Designing an antibody Fv against Shigella YbgC

A lysine on a helix near the C-terminus marks this binding site on YbgC, an acyl-CoA thioester hydrolase from Shigella flexneri. Its side chain offers a partner both a charged tip and a hydrocarbon stem, and the helices and loops around it mix nonpolar patches with further charges.

The target sequence: MNTTLFRWPVRVYYEDTDAGGVVYHASYVAFYERARTEMLRHHHFSQQALMAERVAFVVRKMTVEYYAPARLDDMLEIQTEITSMRGTSLVFTQRIVNAENTLLNEAEVLVVCVDPLKMKPRALPKSIVAEFKQ

The starting antibody Fv: VH: QVELVQSGAEVKKPGESLKISCKGSGYNFLFSFFGWVRQAPGKGLEWMGEIRFKNSKTEYSPSFQGQVTISADKSISTAYLQWSSLKASDTAMYYCARTPLGVNALEYWGQGTLVTVSS VL: DIALTQPASVSGSPGQSITISCTGTSSDVDDFGYVSWYQQHPGKAPKLMIYEVDERPSGVSNRFSGSKSGNTASLTISGLQAEDEADYYCSSYFSDDGIYVFGGGTKLTVL

Predicted complex (target, then binder):
């Protein structure tokens, strides 16, 4: 299953780069996390609201492909969709394009729904499934 | 503390309309599903359907599709169950029950509304 | 086609353990872990005892436990007490269909 593609803008700041103004490989992981967080917020699932209900998402596995570098002061678009839901887990498929619409990076992110007090997997909330299953 | 309070018992005649209510308090119900469960005298529990407060989307059990209408008024955290024309077979206890974000079950139940339909 | 089958009744003596089964008729009892169990005493609203197959809500005795194997869920009550005499219902949410289904109920008698 696929959801509507969620788009989130990120400006590359000096803190995101290494020497020479190229985005450090780990910074892309942070960009992807921000986009997933904002996708959930857009659907009214703020992290605060989820935590209050003993719902959290933790990354279990992430596969990242690096095609071309992002550079200081680039305006990136982080594209996010949910491509699978199963029991206790979600798969996010994410991509990063620049202002010229060039694909720079892509990722598949497996997250597991957990009870943050027990750090134990739990079933996906019915509200999450109802929101994103089409 | 979460509480679901249902409207009082009803005694009706066949053919009459009826709308019963379930008011929630003590919680933000944005992510809640309010379900209706019927229990005929001496019988088991039957899930009738539900409404999702976020978008007012309803789902009905196939057995009750077209037989009742479920609705909500989000401004007062209230769900409704409505009949356009009651039958004697509608005599039952009707419970509302709430599925919260964090518990994938009918965690909170109203006290029930007894509906008696007789000639 | 979507139905949950429970035995009509079970009985046990104080102190014993009993198990109530809940079997789906056409597929897994659930595919997202949405199985729950409810206790109902005469004249009262149902009370949630187990959710997500094996989780206990706050305030529910640890004498109540749940499990699932294949297409069958089970409620186990250990250390049976007179107050456990009630009707017990399983239920599951079927996400592909968007509905909950209750089992037919099991009357537990404590002898």
């Amino acid at each position: 299953m696929n959801t509507t593609l969620f788009r989130w803008p990120v400006r590359v700041y000096y803190e995101d780069t290494d020497a020479g103004g190229v985005v450090y490989h780990a910074s892309y992981v942070a960009f992807y996390e921000r986009a997933r967080t904002e996708m959930l917020r857009h659907h009214h699932f703020s992290q605060q609201a989820l935590m209050a209900e003993r719902v959290a998402f933790v990354v279990r596995k992430m596969t990242v492909e690096y095609y071309a570098p992002a550079r200081l002061d680039d305006m990136l678009e982080i594209q996010t969709e949910i491509t699978s839901m199963r029991g206790t887990s979600l798969v996010f498929t994410q991509r990063i394009v620049n202002a010229e619409n060039t694909l720079l990076n892509e990722a598949e992110v497996l997250v597991v729904c957990v009870d943050p007090l027990k750090m134990k997997p739990r079933a996906l909330p019915k509200s999450i499934v109802a929101e994103f299953k089409q | 503390q979460v509480e679901l309070v249902q409207s009082g018992a009803e005694v009706k005649k066949p053919g009459e309309s009826l709308k019963i209510s379930c008011k929630g308090s003590g919680y933000n119900f944005l992510f809640s599903f309010f379900g209706w469960v019927r229990q005929a005298p001496g019988k088991g529990l039957e899930w009738m359907g539900e409404i999702r407060f976020k978008n007012s989307k309803t789902e009905y059990s196939p057995s009750f599709q077209g037989q009742v209408t479920i609705s909500a008024d989000k401004s007062i955290s209230t769900a409704y169950l409505q009949w356009s024309s009651l039958k004697a077979s509608d005599t039952a206890m009707y419970y509302c029950a709430r599925t919260p974000l964090g518990v994938n079950a009918l965690e909170y139940w109203g006290q029930g509304t007894l509906v008696t339909v007789s000639s | 086609d979507i139905a949950l089958t429970q035995p009509a009744s079970v009985s046990g003596s104080p102190g014993q353990s009993i198990t109530i089964s809940c079997t789906g008729t056409s597929s897994d009892v659930d595919d997202f872990g949405y199985v729950s169990w409810y206790q109902q005493h005469p004249g009262k609203a149902p009370k949630l005892m187990i959710y997500e197959v094996d989780e206990r809500p706050s305030g529910v005795s640890n004498r109540f436990s749940g499990s699932k194997s294949g297409n069958t869920a089970s409620l186990t009550i250990s250390g049976l007490q007179a107050e456990d005499e009630a009707d017990y219902y399983c239920s599951s949410y079927f996400s592909d269909d968007g509905i909950y289904v209750f089992g037919g109920g099991t009357k537990l008698t404590v002898l």

Antibody residues are labelled heavy or light, and all others belong to the target. Numbering is sequential along each chain. All structures and outcomes here were computed, not measured, with each effect judged at a predicted interface.

In the starting model, that lysine, K126, formed a salt bridge with heavy E50 and lay against heavy F33, light Y93 and light Y100. Nearby, heavy CDR1 covered H44 and F45, while heavy CDR3 hydrogen-bonded to the stretch from R122 to K126. Each trial edited the best design so far, called the parent, and was compared with it.

Trial 1. With heavy F33→Q/L101→F, the modelled interface deteriorated, and the parent stayed. The glutamine hydrogen-bonded to K126 and S127 but gave up the old ring's packing against S127 and A130. Heavy F101 kept the leucine's contacts with E53 and P125 and reached others, including F45, L50 and V55. Lost aromatic cover on the helix may have outweighed these gains, though either edit could be responsible.

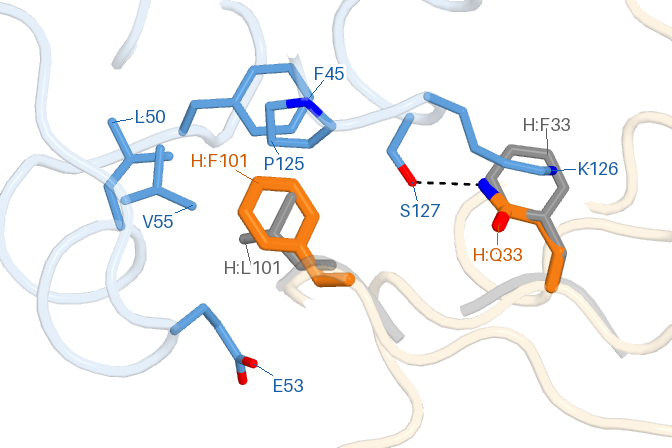
Heavy F33→Q/L101→F beside target F45, L50, E53, P125, K126 and S127, with old side chains gray, new ones orange and target residues blue. Throughout, dashed lines are the polar contacts of just the one model drawn; a bond that most other predictions lack is treated as absent in the text.

Trial 2. Light F32→Y/Y93→F left predicted affinity about level and was not kept. Light Y32 hydrogen-bonded to the M85 backbone and lay against M85 through G87, L124 and V129, where the phenylalanine had made no lasting contact. Light F93 still met K126. Losses elsewhere, including light Y100's contact with K126, may have cancelled the gain.

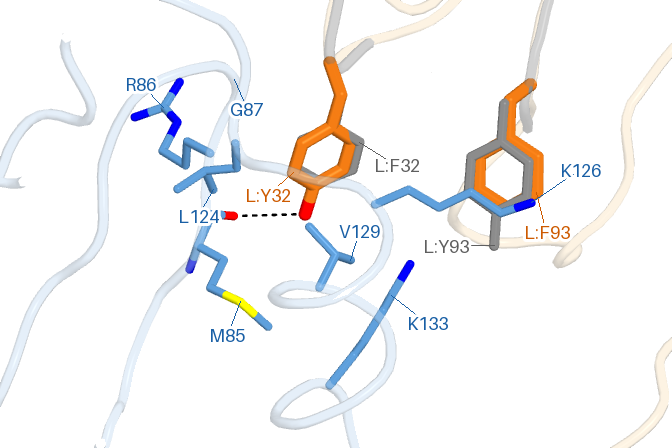
Light F32→Y/Y93→F with target M85, R86, G87, L124, K126 and V129.

Trial 3. Heavy R52→W/light D97→N had a negative predicted effect and was dropped. The arginine had made a salt bridge with E131 and a hydrogen bond to the S127 backbone. Tryptophan covered S127, A130 and E131 but supplied neither bond, a plausible cost. Light N97 only grazed K133.

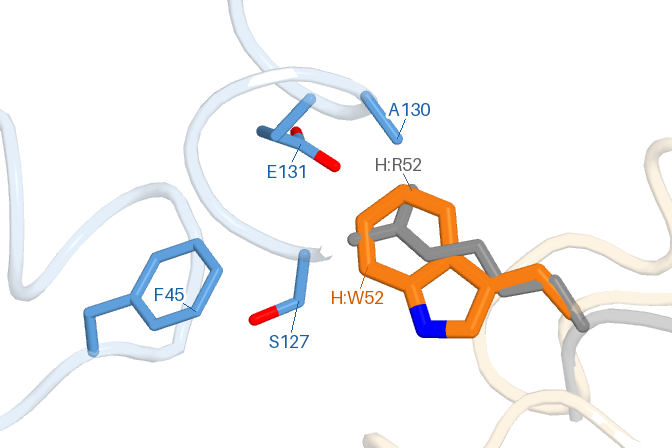
Heavy R52→W with target S127, A130 and E131.

Trial 4. After heavy E50→W/R52→E, the modelled interface deteriorated sharply, and the pair was discarded. The prediction could not place the antibody reliably, so the new contacts are unknown. The edits removed the salt-bridge partners of both K126 and E131, and in the old arrangement heavy E52 would probably have faced a like charge.

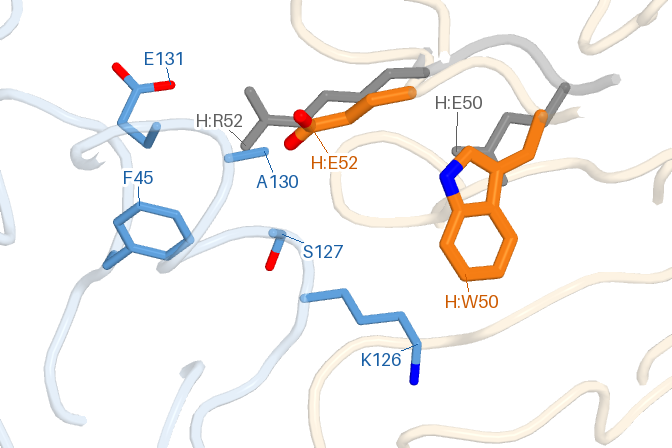
Heavy E50→W/R52→E with target K126, S127, A130 and E131.

Trial 5. Heavy R52→F/light D96→S gave lower predicted affinity, leaving the starting design as parent. The phenylalanine rested on S127 without the arginine's bonds, and the serine replaced a salt bridge to K133 with a backbone hydrogen bond. Giving up both charge pairs may have cost more than the modest new packing returned.

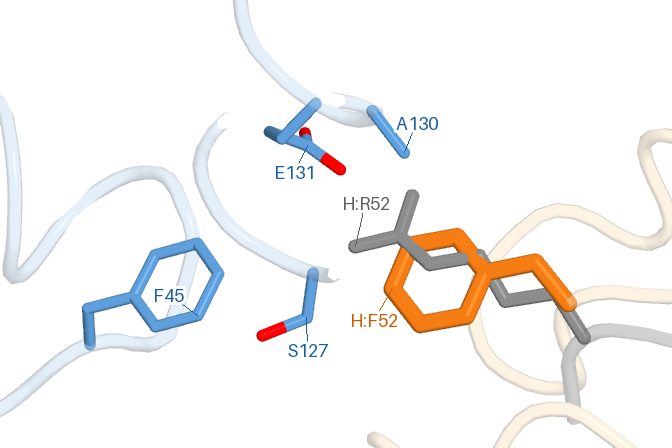
Heavy R52→F with target F45, S127, A130 and E131.

Trial 6. With heavy R52→F/light Y93→W, the modelled interface improved, and this design became the parent. Heavy F52 again traded polar bonds for contact with S127. Light W93 kept the tyrosine's contact with K126 and extended to V129. Since the same heavy edit appeared in trial 5, the larger ring on that nonpolar valine is a likely contributor, although this design also retained light D96.

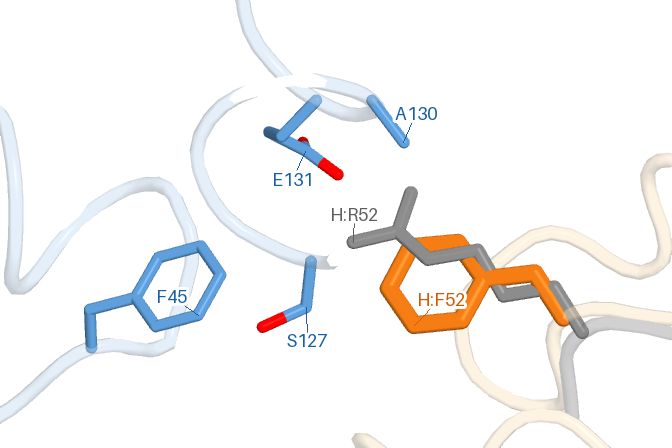
Heavy R52→F beside target S127, A130 and E131.

Trial 7. Heavy A105→G/light G33→I raised predicted affinity, and both edits were carried forward. In light CDR1, the glycine had scarcely reached A123, whereas isoleucine settled against both A123 and G87. Heavy position 105 made no stable target contact in either form. Filling space beside small target residues is the visible explanation, but an indirect effect through heavy CDR3 remains possible.

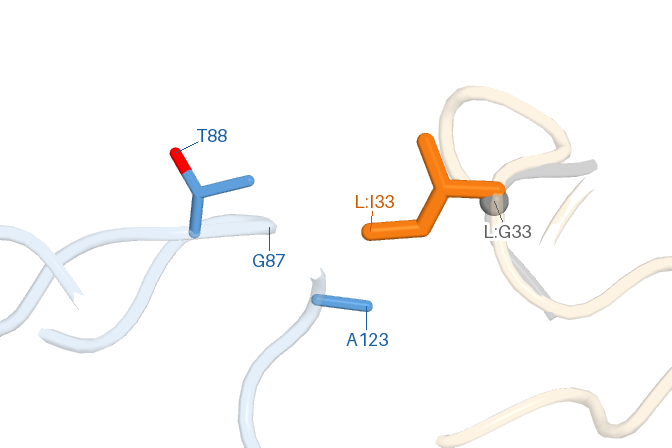
Light G33→I with target G87, T88 and A123.

Trial 8. For heavy F33→W/G102→H, the predicted effect was strongly negative, and the parent stood. Tryptophan held K126 and A130 but lost S127. Histidine preserved the backbone bond to R122 and added a hydrogen bond to E53, yet neighbouring heavy L101 came away from L50 and V55. The added bulk may have disturbed a close fit.

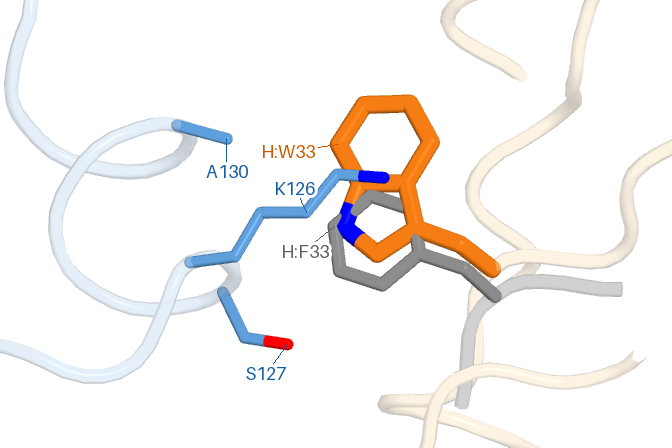
Heavy F33→W with target K126, S127 and A130.

Trial 9. Light S95→F/D96→S made little difference to predicted affinity and was set aside. Where the serine had only brushed V129 and K133, light F95 spread across both and onto M85 through G87. Its neighbour, however, lost the K133 salt bridge, and light E55 sat near the like-charged D115. Gains and losses may have balanced.

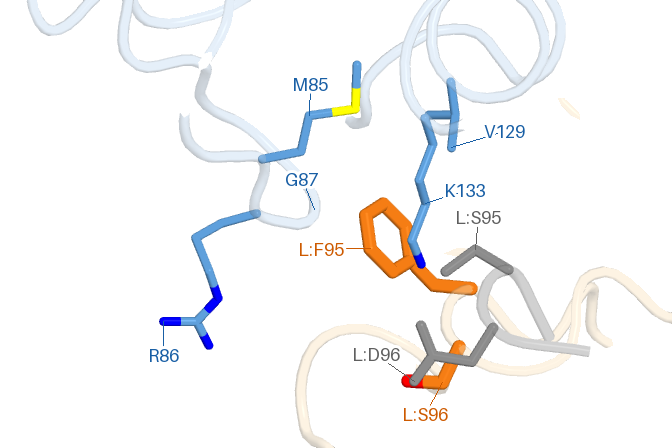
Light S95→F/D96→S with target M85, R86, G87, V129 and K133.

Trial 10. Heavy E50→D/light I33→N had a roughly neutral predicted effect, so the parent remained. The shorter acid still paired with K126, suggesting that this salt bridge tolerates a change in reach. Asparagine made only glancing contact with G87, T88 and A123, with no evident net penalty for losing the isoleucine's packing.

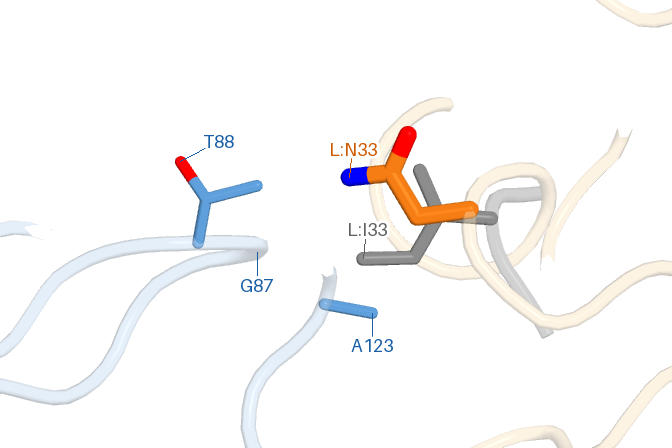
Light I33→N with target G87, T88 and A123.

Trial 11. With light S95→M/G98→S, predicted affinity was slightly higher, giving a new parent. Methionine turned the serine's fleeting contacts into packing on V129 and a backbone hydrogen bond to K133. Light D96 also gained a backbone bond to K133, which light S98 merely skimmed. A flexible nonpolar side chain plausibly suits V129, though the edits were not tested separately.

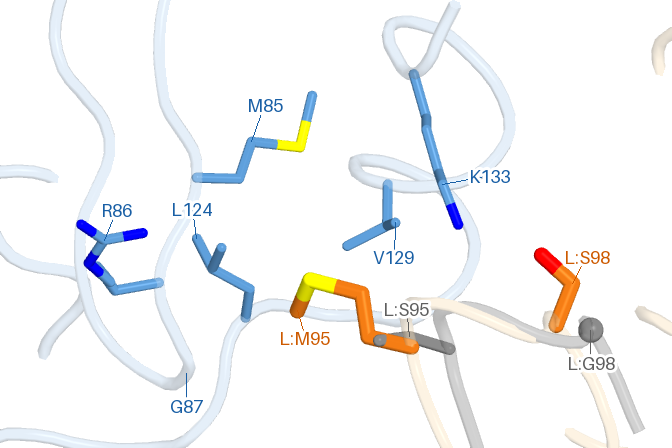
Light S95→M/G98→S with target M85, R86, V129 and K133.

Trial 12. Light D54→S/S98→T left the modelled interface about as good as before and was not adopted. Light position 54 had no persistent target contact either way, and threonine, like serine, hardly reached K133. Both positions seem peripheral.

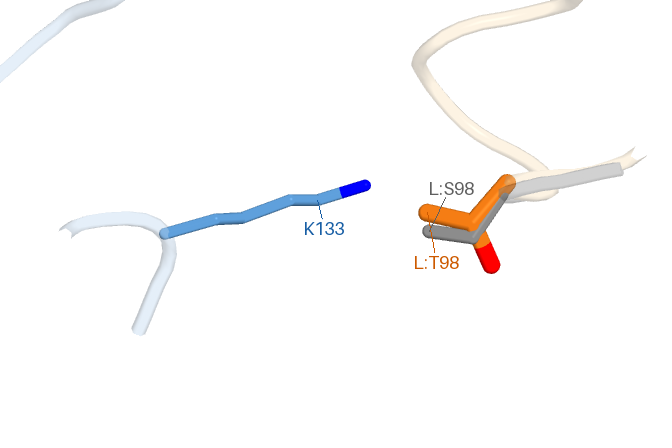
Light S98→T with target K133.

Trial 13. Light W93→Y/M95→S lowered predicted affinity, so the parent was retained. These reversions to the starting residues preserved the K126 packing and the backbone bond to K133, but neither side chain packed against V129 any longer. That supports the value of covering the valine, without showing each position's share.

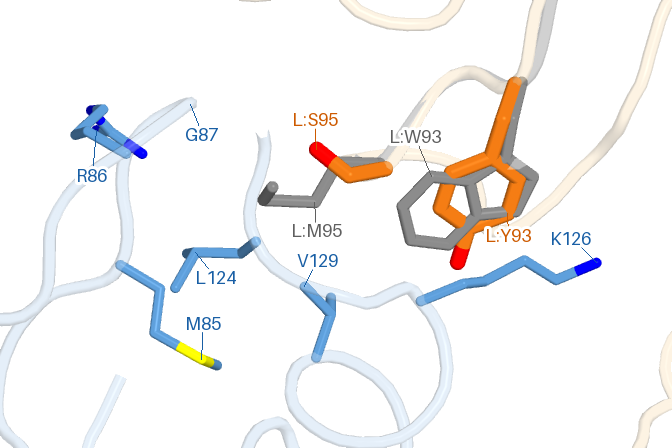
Light W93→Y/M95→S with target L124, K126 and V129.

Trial 14. Under heavy F31→A/K54→Y, the modelled interface deteriorated, and neither edit was kept. Alanine lost the ring's contacts with H44 and F45 and only just reached S127. Tyrosine still lay against H44 and E131 but could not form the lysine's salt bridge. Either loss could explain the decline.

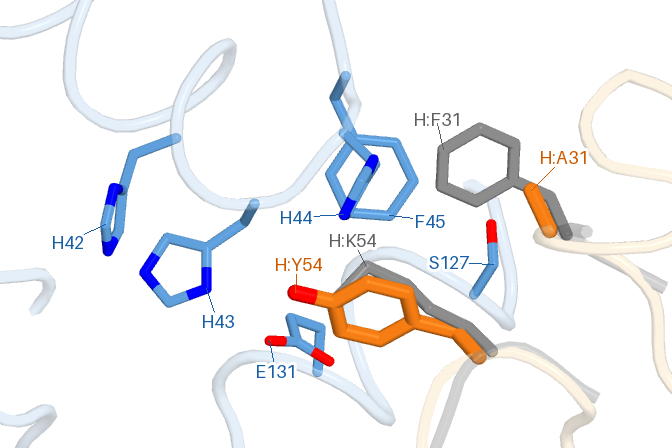
Heavy F31→A/K54→Y with target H44, F45, S127 and E131.

Trial 15. For light I33→L/D97→Y, predicted affinity was essentially unchanged, and the parent stayed. Leucine held G87 but no longer packed against A123, another hint that this position tolerates variation. Light Y97, like the aspartate before it, found no steady partner.

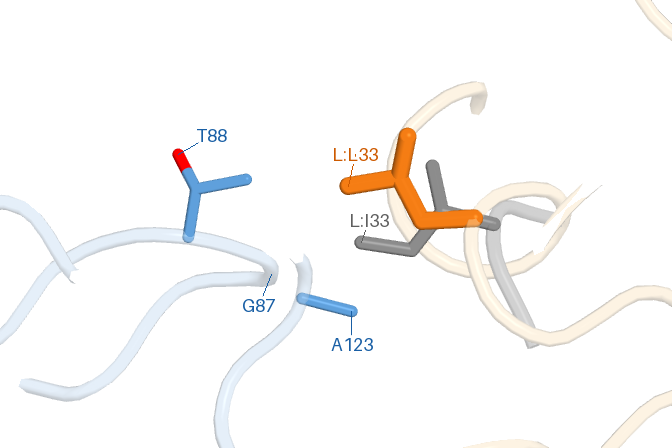
Light I33→L with target G87, T88 and A123.

Trial 16. Heavy F31→Y/K54→H had a slightly negative predicted effect and was dropped. Tyrosine kept the H44 and F45 packing and added hydrogen bonds to H43 and H44, but lost S127. Histidine met E131 with a hydrogen bond in place of the salt bridge. Because histidine is mostly uncharged at neutral pH, the weaker pairing may have outweighed the new bonds.

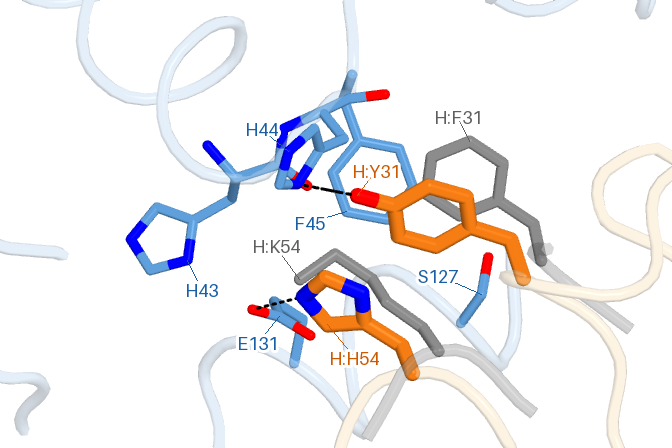
Heavy F31→Y/K54→H with target H43, H44, F45, S127 and E131.

Trial 17. With heavy F31→M/K54→R, predicted affinity held roughly steady, and the parent was not replaced. Methionine still covered H44 and F45, and arginine maintained the E131 salt bridge. Alongside trials 14 and 16, this suggests that nonpolar bulk plus a positive charge mattered more here than the exact residues.

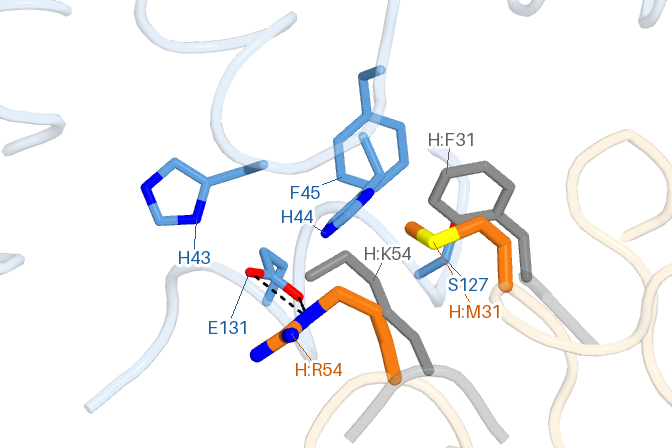
Heavy F31→M/K54→R with target H44, F45 and E131.

Trial 18. Heavy N104→W/light S98→Y gave much lower predicted affinity and was discarded. The asparagine had hydrogen-bonded to the backbones of L124 and K126. Tryptophan kept only the L124 bond while adding packing on K126 and V129, and light Y98 leaned on K133. Meanwhile, heavy F31 and L101 both lost F45, and heavy F52 lost S127. A large ring in this central position may have pushed its neighbours out of place.

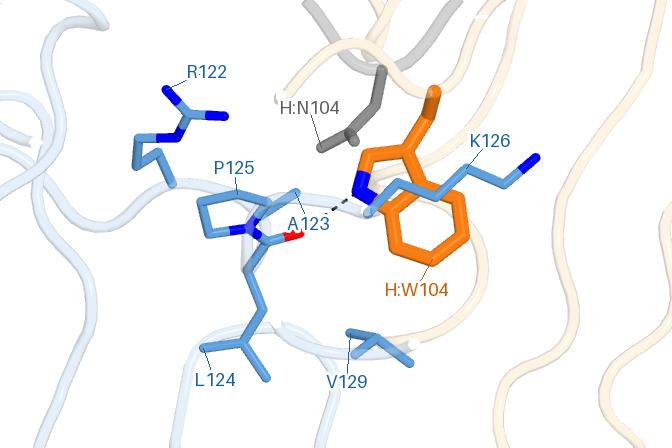
Heavy N104→W with target L124, P125, K126 and V129.

The best design came from trial 11 and carried heavy R52→F/A105→G and light G33→I/Y93→W/S95→M/G98→S. Its interface was predicted with confidence and was greatly improved over the starting model.

The final sequences: VH: QVELVQSGAEVKKPGESLKISCKGSGYNFLFSFFGWVRQAPGKGLEWMGEIFFKNSKTEYSPSFQGQVTISADKSISTAYLQWSSLKASDTAMYYCARTPLGVNGLEYWGQGTLVTVSS VL: DIALTQPASVSGSPGQSITISCTGTSSDVDDFIYVSWYQQHPGKAPKLMIYEVDERPSGVSNRFSGSKSGNTASLTISGLQAEDEADYYCSSWFMDDSIYVFGGGTKLTVL

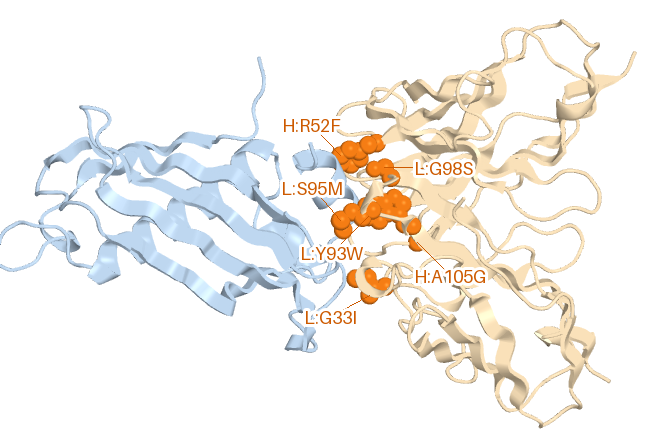
The whole final complex, with the target pale blue, the antibody pale orange and side chains that differ from the start as orange spheres.

The predictions favor a binder that encloses K126 and covers the helix around it. That means an acid at heavy 50 for the lysine's tip, aromatic rings at heavy 33, light 93 and light 100 alongside it, and a compact hydrogen-bonding residue, here asparagine, at heavy 104 for the target backbone. They also favor nonpolar cover on V129, supplied by light W93 and M95. Heavy F52 rested on S127 and A130, but replacing the original arginine came out ahead only in company with light W93.

Around this core, the models favor a sizeable nonpolar side chain at heavy 31 against H44 and F45, together with lysine or arginine at heavy 54 opposite E131. The final model also placed heavy L101 against F45, L50 and V55, and paired light E52 and E55 with R122 and K118, though those acids were never varied. Light 33 accepted several side chains in paired edits.

The predictions argue against forcing bulk into the core: each of the largest declines included a tryptophan at heavy 33, 50 or 104, always with a second edit. They also caution against chasing new contacts at the expense of existing packing or salt bridges, a trade that often brought no predicted gain.